The nanobody in this post covers a mixed surface on an RRM domain-containing protein from Pontibacterium: a few strands, the edge of a helix, and a hydrophobic tail lying near the start of the chain. Every structure here is modeled, and every verdict on binding is a prediction drawn from that modeled interface, not a measurement.

The target sequence: MEKIQMIIAINNLPSDTSIHDVCELFFSDNRIENISFSEEGNAERVIAWIRFNQMSRVELNRNVGRLNQHFHKQRRLEAYAPLFFN

The starting nanobody: QVQLVESGGGLVQAGGSLRLSCAASGRTSSIVEVGWFRQAPGKERESVAAIEISKGYTHYADSVKGRFTISRDNSKNTVYLQMNSLKPEDTAVYYCAAALLVDTDTGELIVYWGQGTQVTVSS

A model of the two together, with the target as the first chain:
């Protein structure tokens, strides 16, 4: 059975973004289970992949709506909720 | 309610290219994401690439980045996987899958799968 995880991807983050910085974007929500980063071939920015436990799809989508196009450290973030993620 | 049909598979020499198509029919307006998966004999099915339908965001498995491109044509309800620089390890049955939003209030999703198309890459 294919599992659909509760994940938010945030693009266009500064390359020095820390786990703490990402946690603050979610107001240190204690349902954050895992945070990982990828650069996707651009050393000046990173993508954060945040996995949540026990968050409803509705609430996940509200966070995506809040963060997508959010102005953060002079950059406009791009957020979405990938469904088919390894 | 949604049917997915893959096409475009076949036999190709290493270094070659193929374009797979995933044609969706039925109640396609609820599709929120389409992904390509592959399964080689004796291995678990793995995600290859996916595209989020409303905004067009894509993501790829590390093993295919730079070689494969996922794209869509919403006027035809078709998603494509352009596979370039093919390697023998890309040999597999390729499946498309569609995630549909069935309840906006709860965020409930359902997933439909195609029957698959064989890709064989010879050395």

Residues are numbered sequentially along each chain, not by an antibody scheme. Substitutions are always in the nanobody, and each step is compared with the template, the best design so far.

What happens with E33Y, in CDR1? The variant is a poorer predicted binder. E33 lies against the target's P82, L83 and F84 and hydrogen-bonds to the backbone of the last two. With tyrosine, the complex cannot be modeled reliably, perhaps because a bulky ring cannot reproduce the carboxylate's bonds.

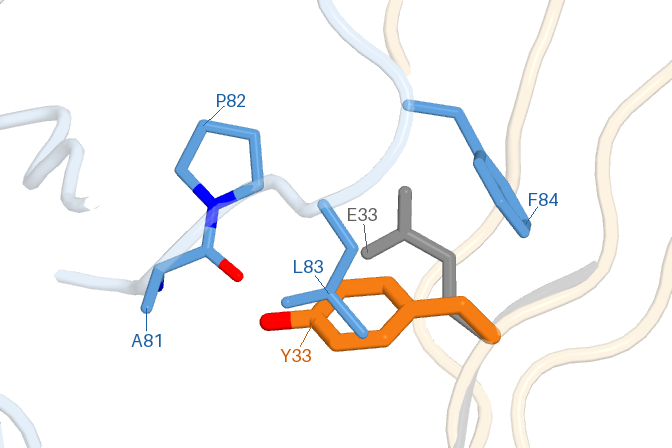
E33Y laid onto the template's pose beside target residues A81 to F84, with the old side chain gray, the new one orange and the target blue. Throughout, dashed lines are the polar contacts of just the one model drawn; the discussion ignores those that don't recur across predictions.

How does Y57H/T106Q fare? The pair is predicted to diminish binding. Y57, in CDR2, rests on the target's E78 and Y80, while T106, in CDR3, only grazes the target's helix at R57 and V58. The new pose is uncertain. A smaller ring may cover the strand less well, but either substitution could be responsible.

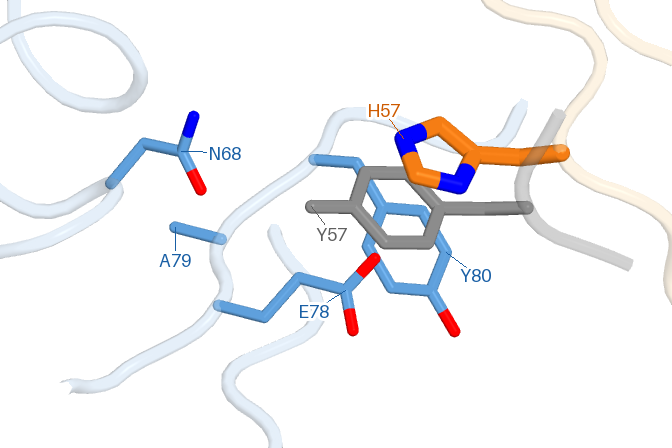
Y57H beside target residues N68, E78, A79 and Y80.

What about G35L, in CDR1? It is predicted to bind more weakly. G35 just brushes the target's F84. Leucine might seem a natural partner for a phenyl ring, yet no dependable pose emerges, and the contacts do not say why.

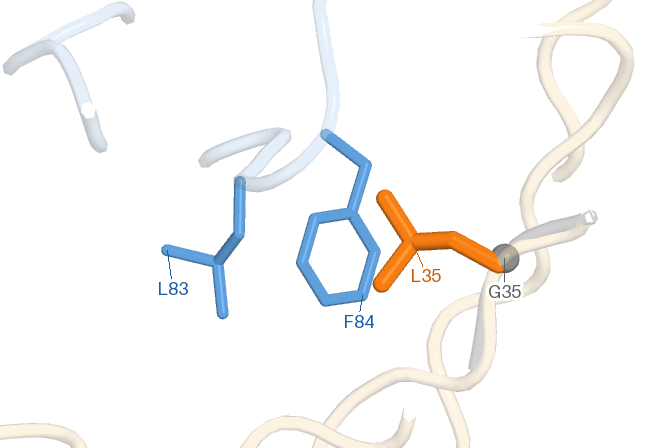
G35L laid onto the template's pose, near the target's L83 and F84.

And G35L/V111W together? This too is a poorer predicted binder, with no settled pose. V111, in CDR3, packs against the target's F84, so both substitutions add bulk around one ring. Since G35L is unfavorable alone, the tryptophan's own effect is unknown.

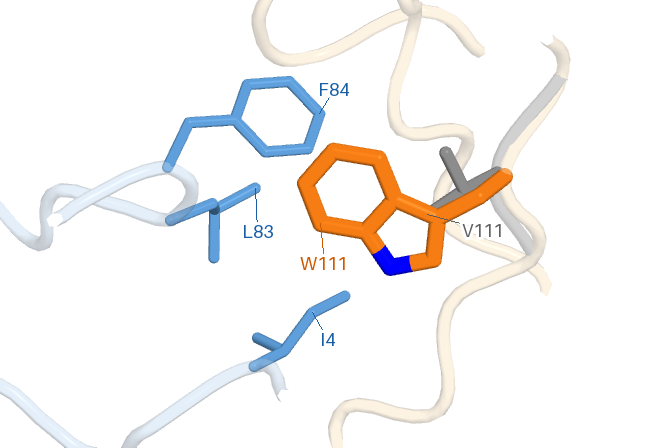
V111W laid onto the template's pose, near the target's I4, L83 and F84.

What does reversing a charge with E33K do? Predicted binding weakens, and the docking becomes uncertain. Glutamate can accept hydrogen bonds from the backbone NH groups of the target's L83 and F84, whereas charged lysine can only donate. Together with the tyrosine result, this suggests the site wants a good acceptor.

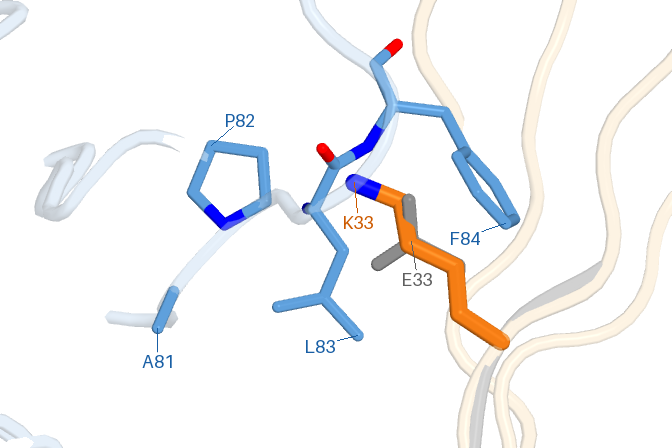
E33K laid onto the template's pose, beside target residues A81 to F84.

Where does Y57G/G107A lead? It leads to a poorer predicted binder that cannot be placed with confidence. Glycine removes the ring that lies on the target's E78 and Y80, while alanine adds a methyl where CDR3 skims the target's R57 and V58. The missing ring is a plausible cause, though it is not isolated.

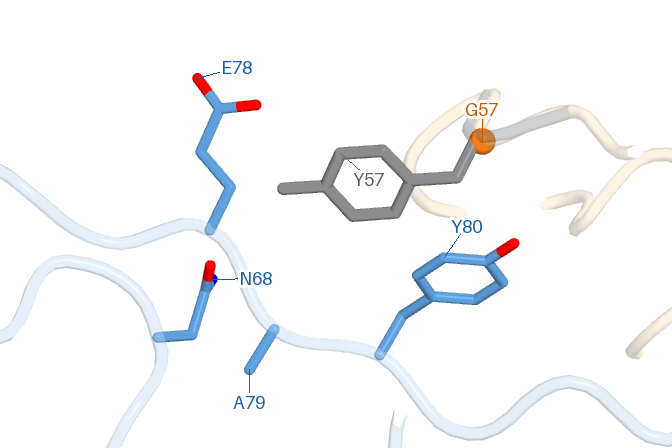
Y57G beside target residues N68, E78, A79 and Y80.

What comes of K55R/G107E? The pair is predicted to boost binding. K55, in CDR2, has no lasting contact, but arginine hydrogen-bonds to the target's N68 and the backbone of A79. E107 reaches the helix that glycine only skimmed, packing against the target's V58 and N61 and hydrogen-bonding to N61. Elsewhere, the nanobody's S47 gains a bond to the target's N86, and its H59 settles against F84. This step cannot divide the credit, and both substitutions enter the template.

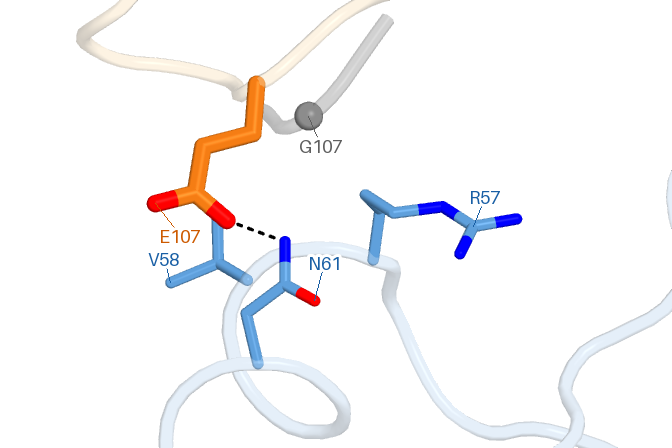
G107E beside the target's R57, V58 and N61.

How does E107W compare? Predicted binding is essentially unchanged, so the template keeps glutamate. Tryptophan gives up the hydrogen bond to the target's N61 but lies across R57, V58 and N61. Broader packing may make up for the lost polar contact.

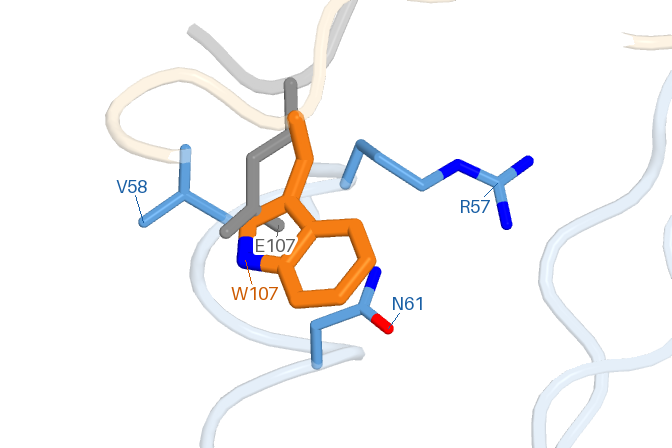
E107W beside the target's R57, V58 and N61.

What is the effect of E52L, in CDR2? The variant is predicted to bind more weakly. E52 packs against the target's Y80, and leucine, despite its similar size, yields no trustworthy pose. The glutamate's charge or polarity may matter in a way that packing alone does not reveal.

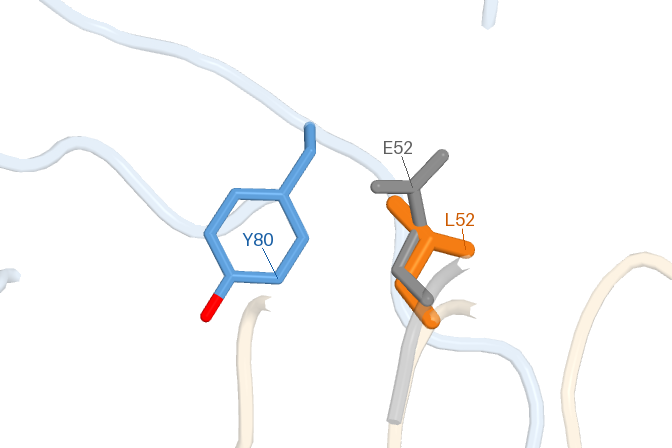
E52L beside the target's Y80.

How about Y57L/E107Y? It is a poorer predicted binder, and its placement is unresolved. In the template, Y57 hydrogen-bonds to the target's E78 and rests on Y80, and leucine has neither hydroxyl nor flat ring to offer. E107's contacts with the target's V58 and N61 are also at stake, but tryptophan is tolerated there, so suspicion leans toward Y57L.

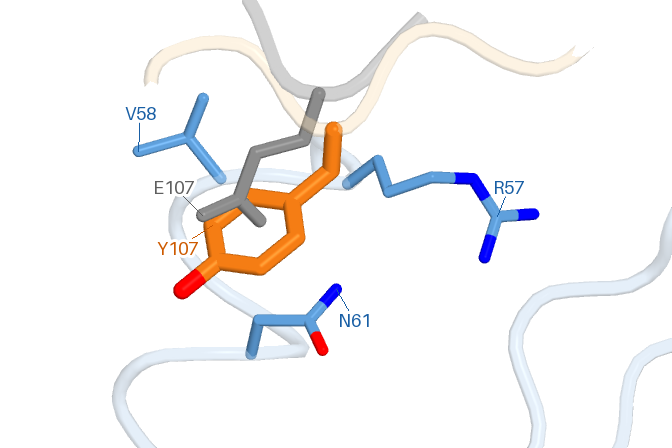
E107Y beside the target's R57, V58 and N61.

What does I110E do, in CDR3? It makes a better predicted binder and joins the template. Neither isoleucine nor glutamate keeps up any contact with the target, so the interface does not explain the gain. An indirect effect on loop shape or overall charge is possible.

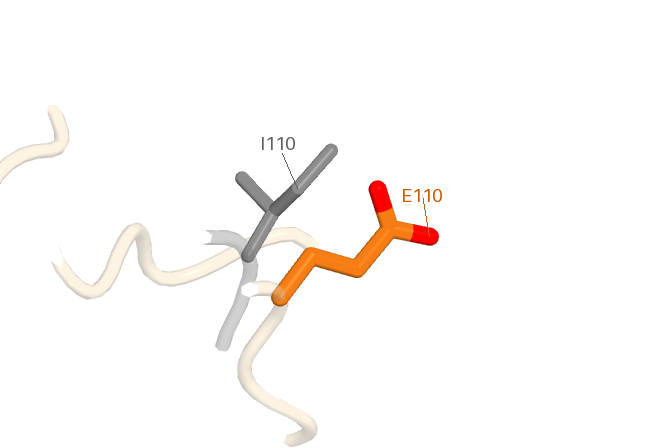
I110E, with no target residue close enough to be drawn.

What follows from G35A/Y57D? Predicted binding drops sharply, and no reliable pose remains. Alanine adds a methyl near the target's F84. Aspartate replaces the ring on the target's E78 and Y80 with a short acid that might repel E78. Either or both could account for the loss.

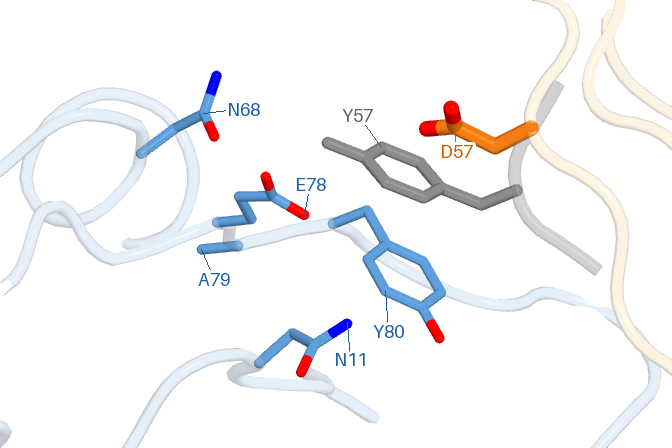
Y57D beside target residues N11, N68, E78, A79 and Y80.

And a larger ring, with Y57W? It is predicted to diminish binding. Tryptophan still packs on the target's E78 and Y80 and even reaches N11, so more contact is not necessarily better. As the position changes alone here, the result suggests that tyrosine's particular shape or hydroxyl suits this surface.

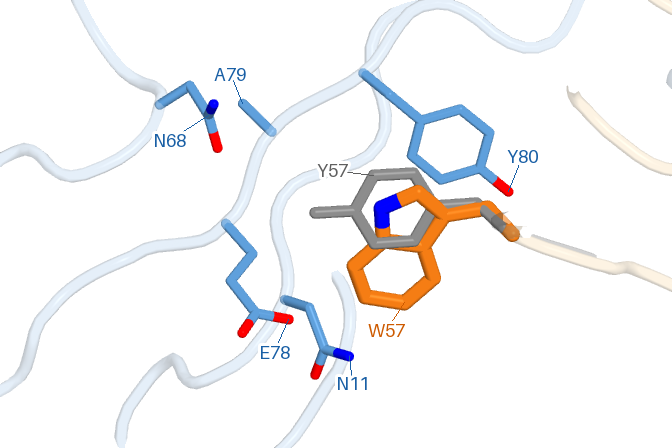
Y57W beside target residues N11, N68, E78, A79 and Y80.

How does G35H turn out? It is a far poorer predicted binder. Histidine puts a ring where glycine lightly touches the target's F84, and the model finds no convincing arrangement. Like leucine, it may be too bulky for the spot.

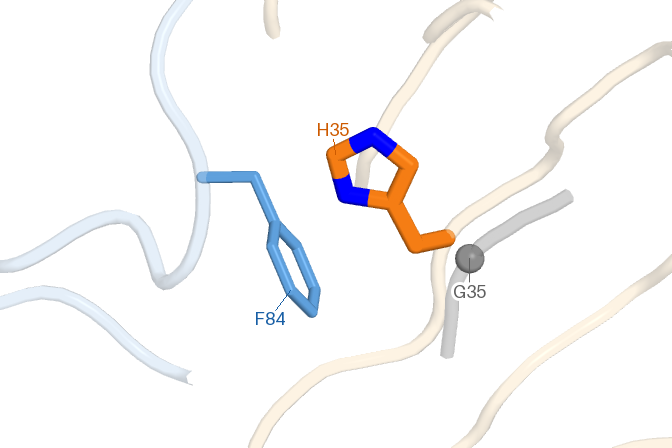
G35H beside the target's F84.

What about V32G, in CDR1? The variant is predicted to bind much more weakly. V32 makes only glancing contact with the target's L83, and glycine makes none, but the effects spread. The nanobody's S47 loses its hydrogen bonds to the target's F84 and N86, and its V111 leaves I4, although its A99 picks up L83. Valine probably helps hold CDR1 in shape.

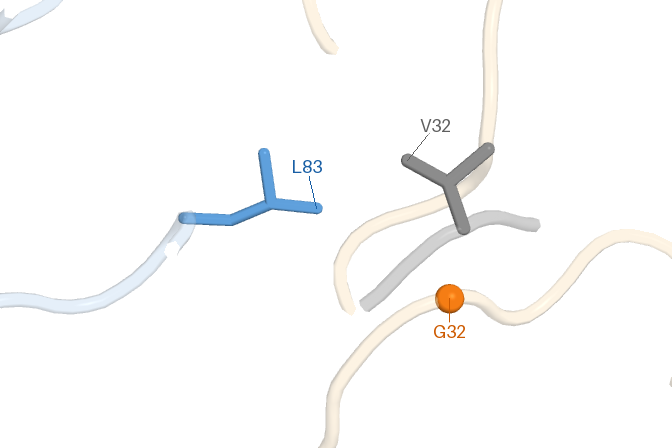
V32G beside the target's L83.

What happens with A99Y, in CDR3? Binding is predicted to weaken. Alanine packs on the target's F84, and tyrosine extends that contact to I4 and L83. Meanwhile, the nanobody's S47 loses its bond to the F84 backbone and its V111 loses I4, so the large ring seems to displace contacts that were already useful.

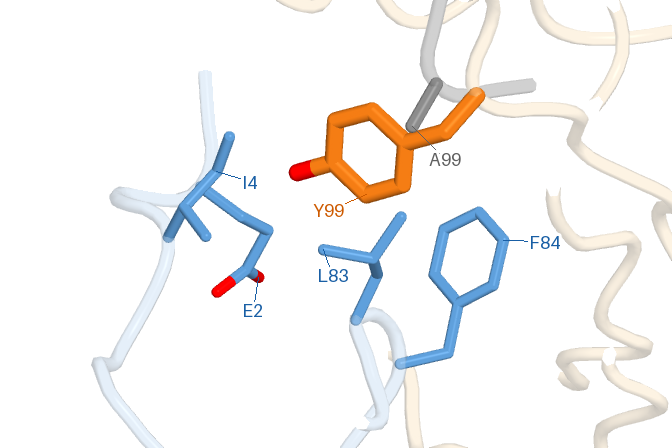
A99Y among the target's E2, I4, L83 and F84.

What does the reversal R55K show? Predicted binding stays about level, and the template retains arginine. Lysine loses the hydrogen bonds to the target's N68 and A79 at no clear cost. This hints that G107E supplied most of the earlier pair's gain.

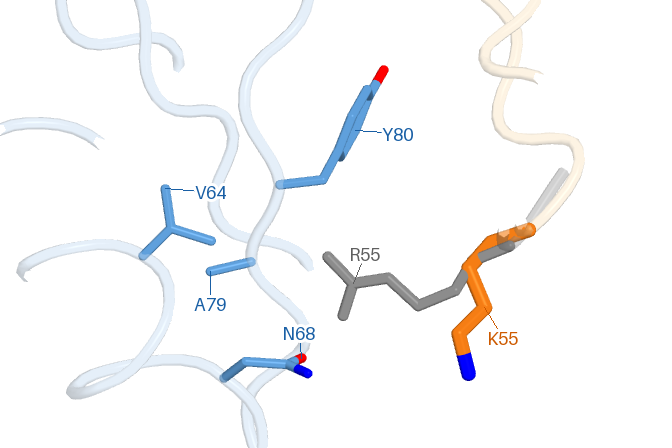
R55K near target residues V64, N68, A79 and Y80.

How does E33L/E107L fare? The pair is predicted to diminish binding severely, leaving the pose in doubt. Leucine can bond neither to the target's L83 and F84 backbone, as E33 does, nor to its N61, as E107 does. Earlier single substitutions make position 33 the likelier cause, though both may contribute.

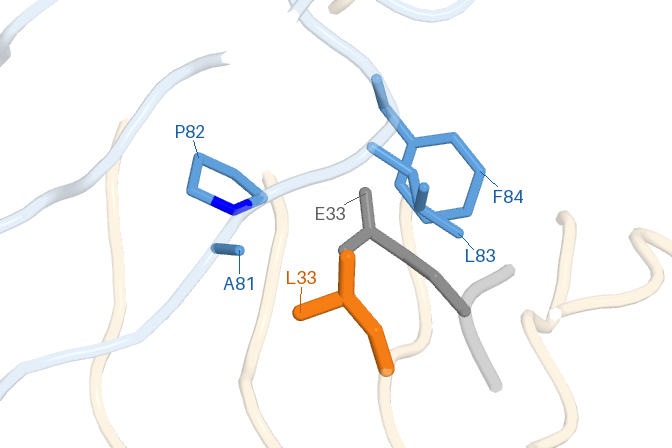
E33L beside target residues A81 to F84.

And what of G35D? It is predicted to bind far more tightly, and it becomes the template. Aspartate packs against the target's F84, which glycine hardly reached. The nanobody's F37 gains contact with the target's E2, and its Y57 bonds to N68. E33 gives up P82 and F84 but holds on to L83. Since leucine and histidine are unfavorable here, simply filling space cannot be the explanation. A short acid may let the target's tail sit differently, though the contacts do not establish why the gain is so large.

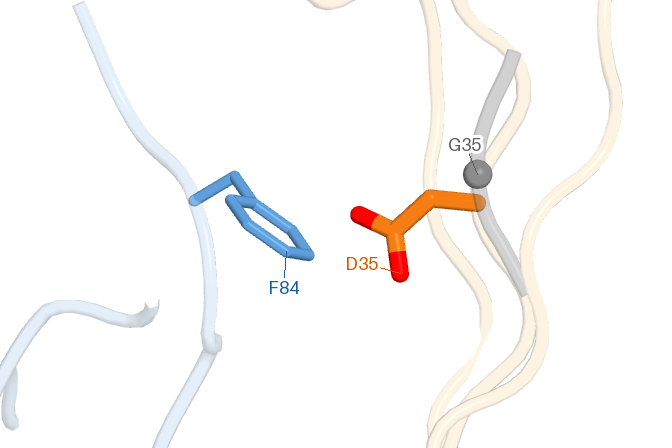
G35D beside the target's F84.

The best design overall carries G35D/K55R/G107E/I110E. It is a far better predicted binder than the starting nanobody, and its interface is modeled with confidence.

Its sequence: QVQLVESGGGLVQAGGSLRLSCAASGRTSSIVEVDWFRQAPGKERESVAAIEISRGYTHYADSVKGRFTISRDNSKNTVYLQMNSLKPEDTAVYYCAAALLVDTDTEELEVYWGQGTQVTVSS

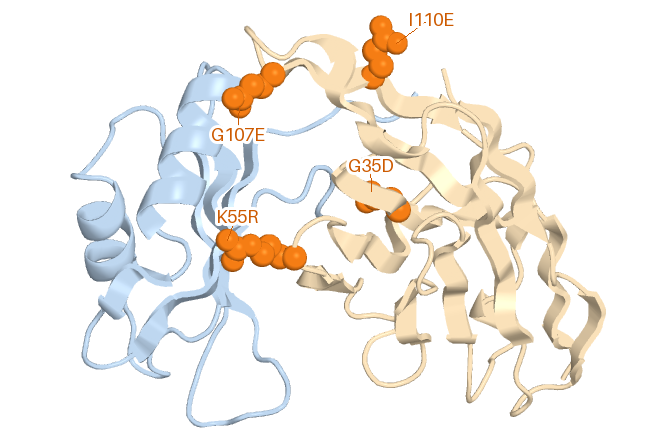
The final complex, with the target pale blue, the nanobody pale orange and the side chains that differ from the start as orange spheres.

The predictions favor a binder that grips the target's tail with both polar and nonpolar groups. Glutamate at 33 bonds to the target's L83 backbone, and aspartate at 35 joins F37 against the target's F84. The nanobody's L109 and V111 cover the target's I4, while W113 rests on its M1 and E2. Around the target's Y80, the predictions favor glutamate at 52 and tyrosine at 57, with the untested H59 bonding to both Y80 and the tail.

The target's helix is more forgiving, accepting glutamate or tryptophan at nanobody position 107, and position 55 takes arginine or lysine. Valine at 32 and glutamate at 110 are favored despite little or no direct contact. What the predictions discourage is trading away the acids at 33 and 52, replacing the tyrosine at 57, putting glycine at 32, or crowding the target's F84 with large side chains at 35 or 99.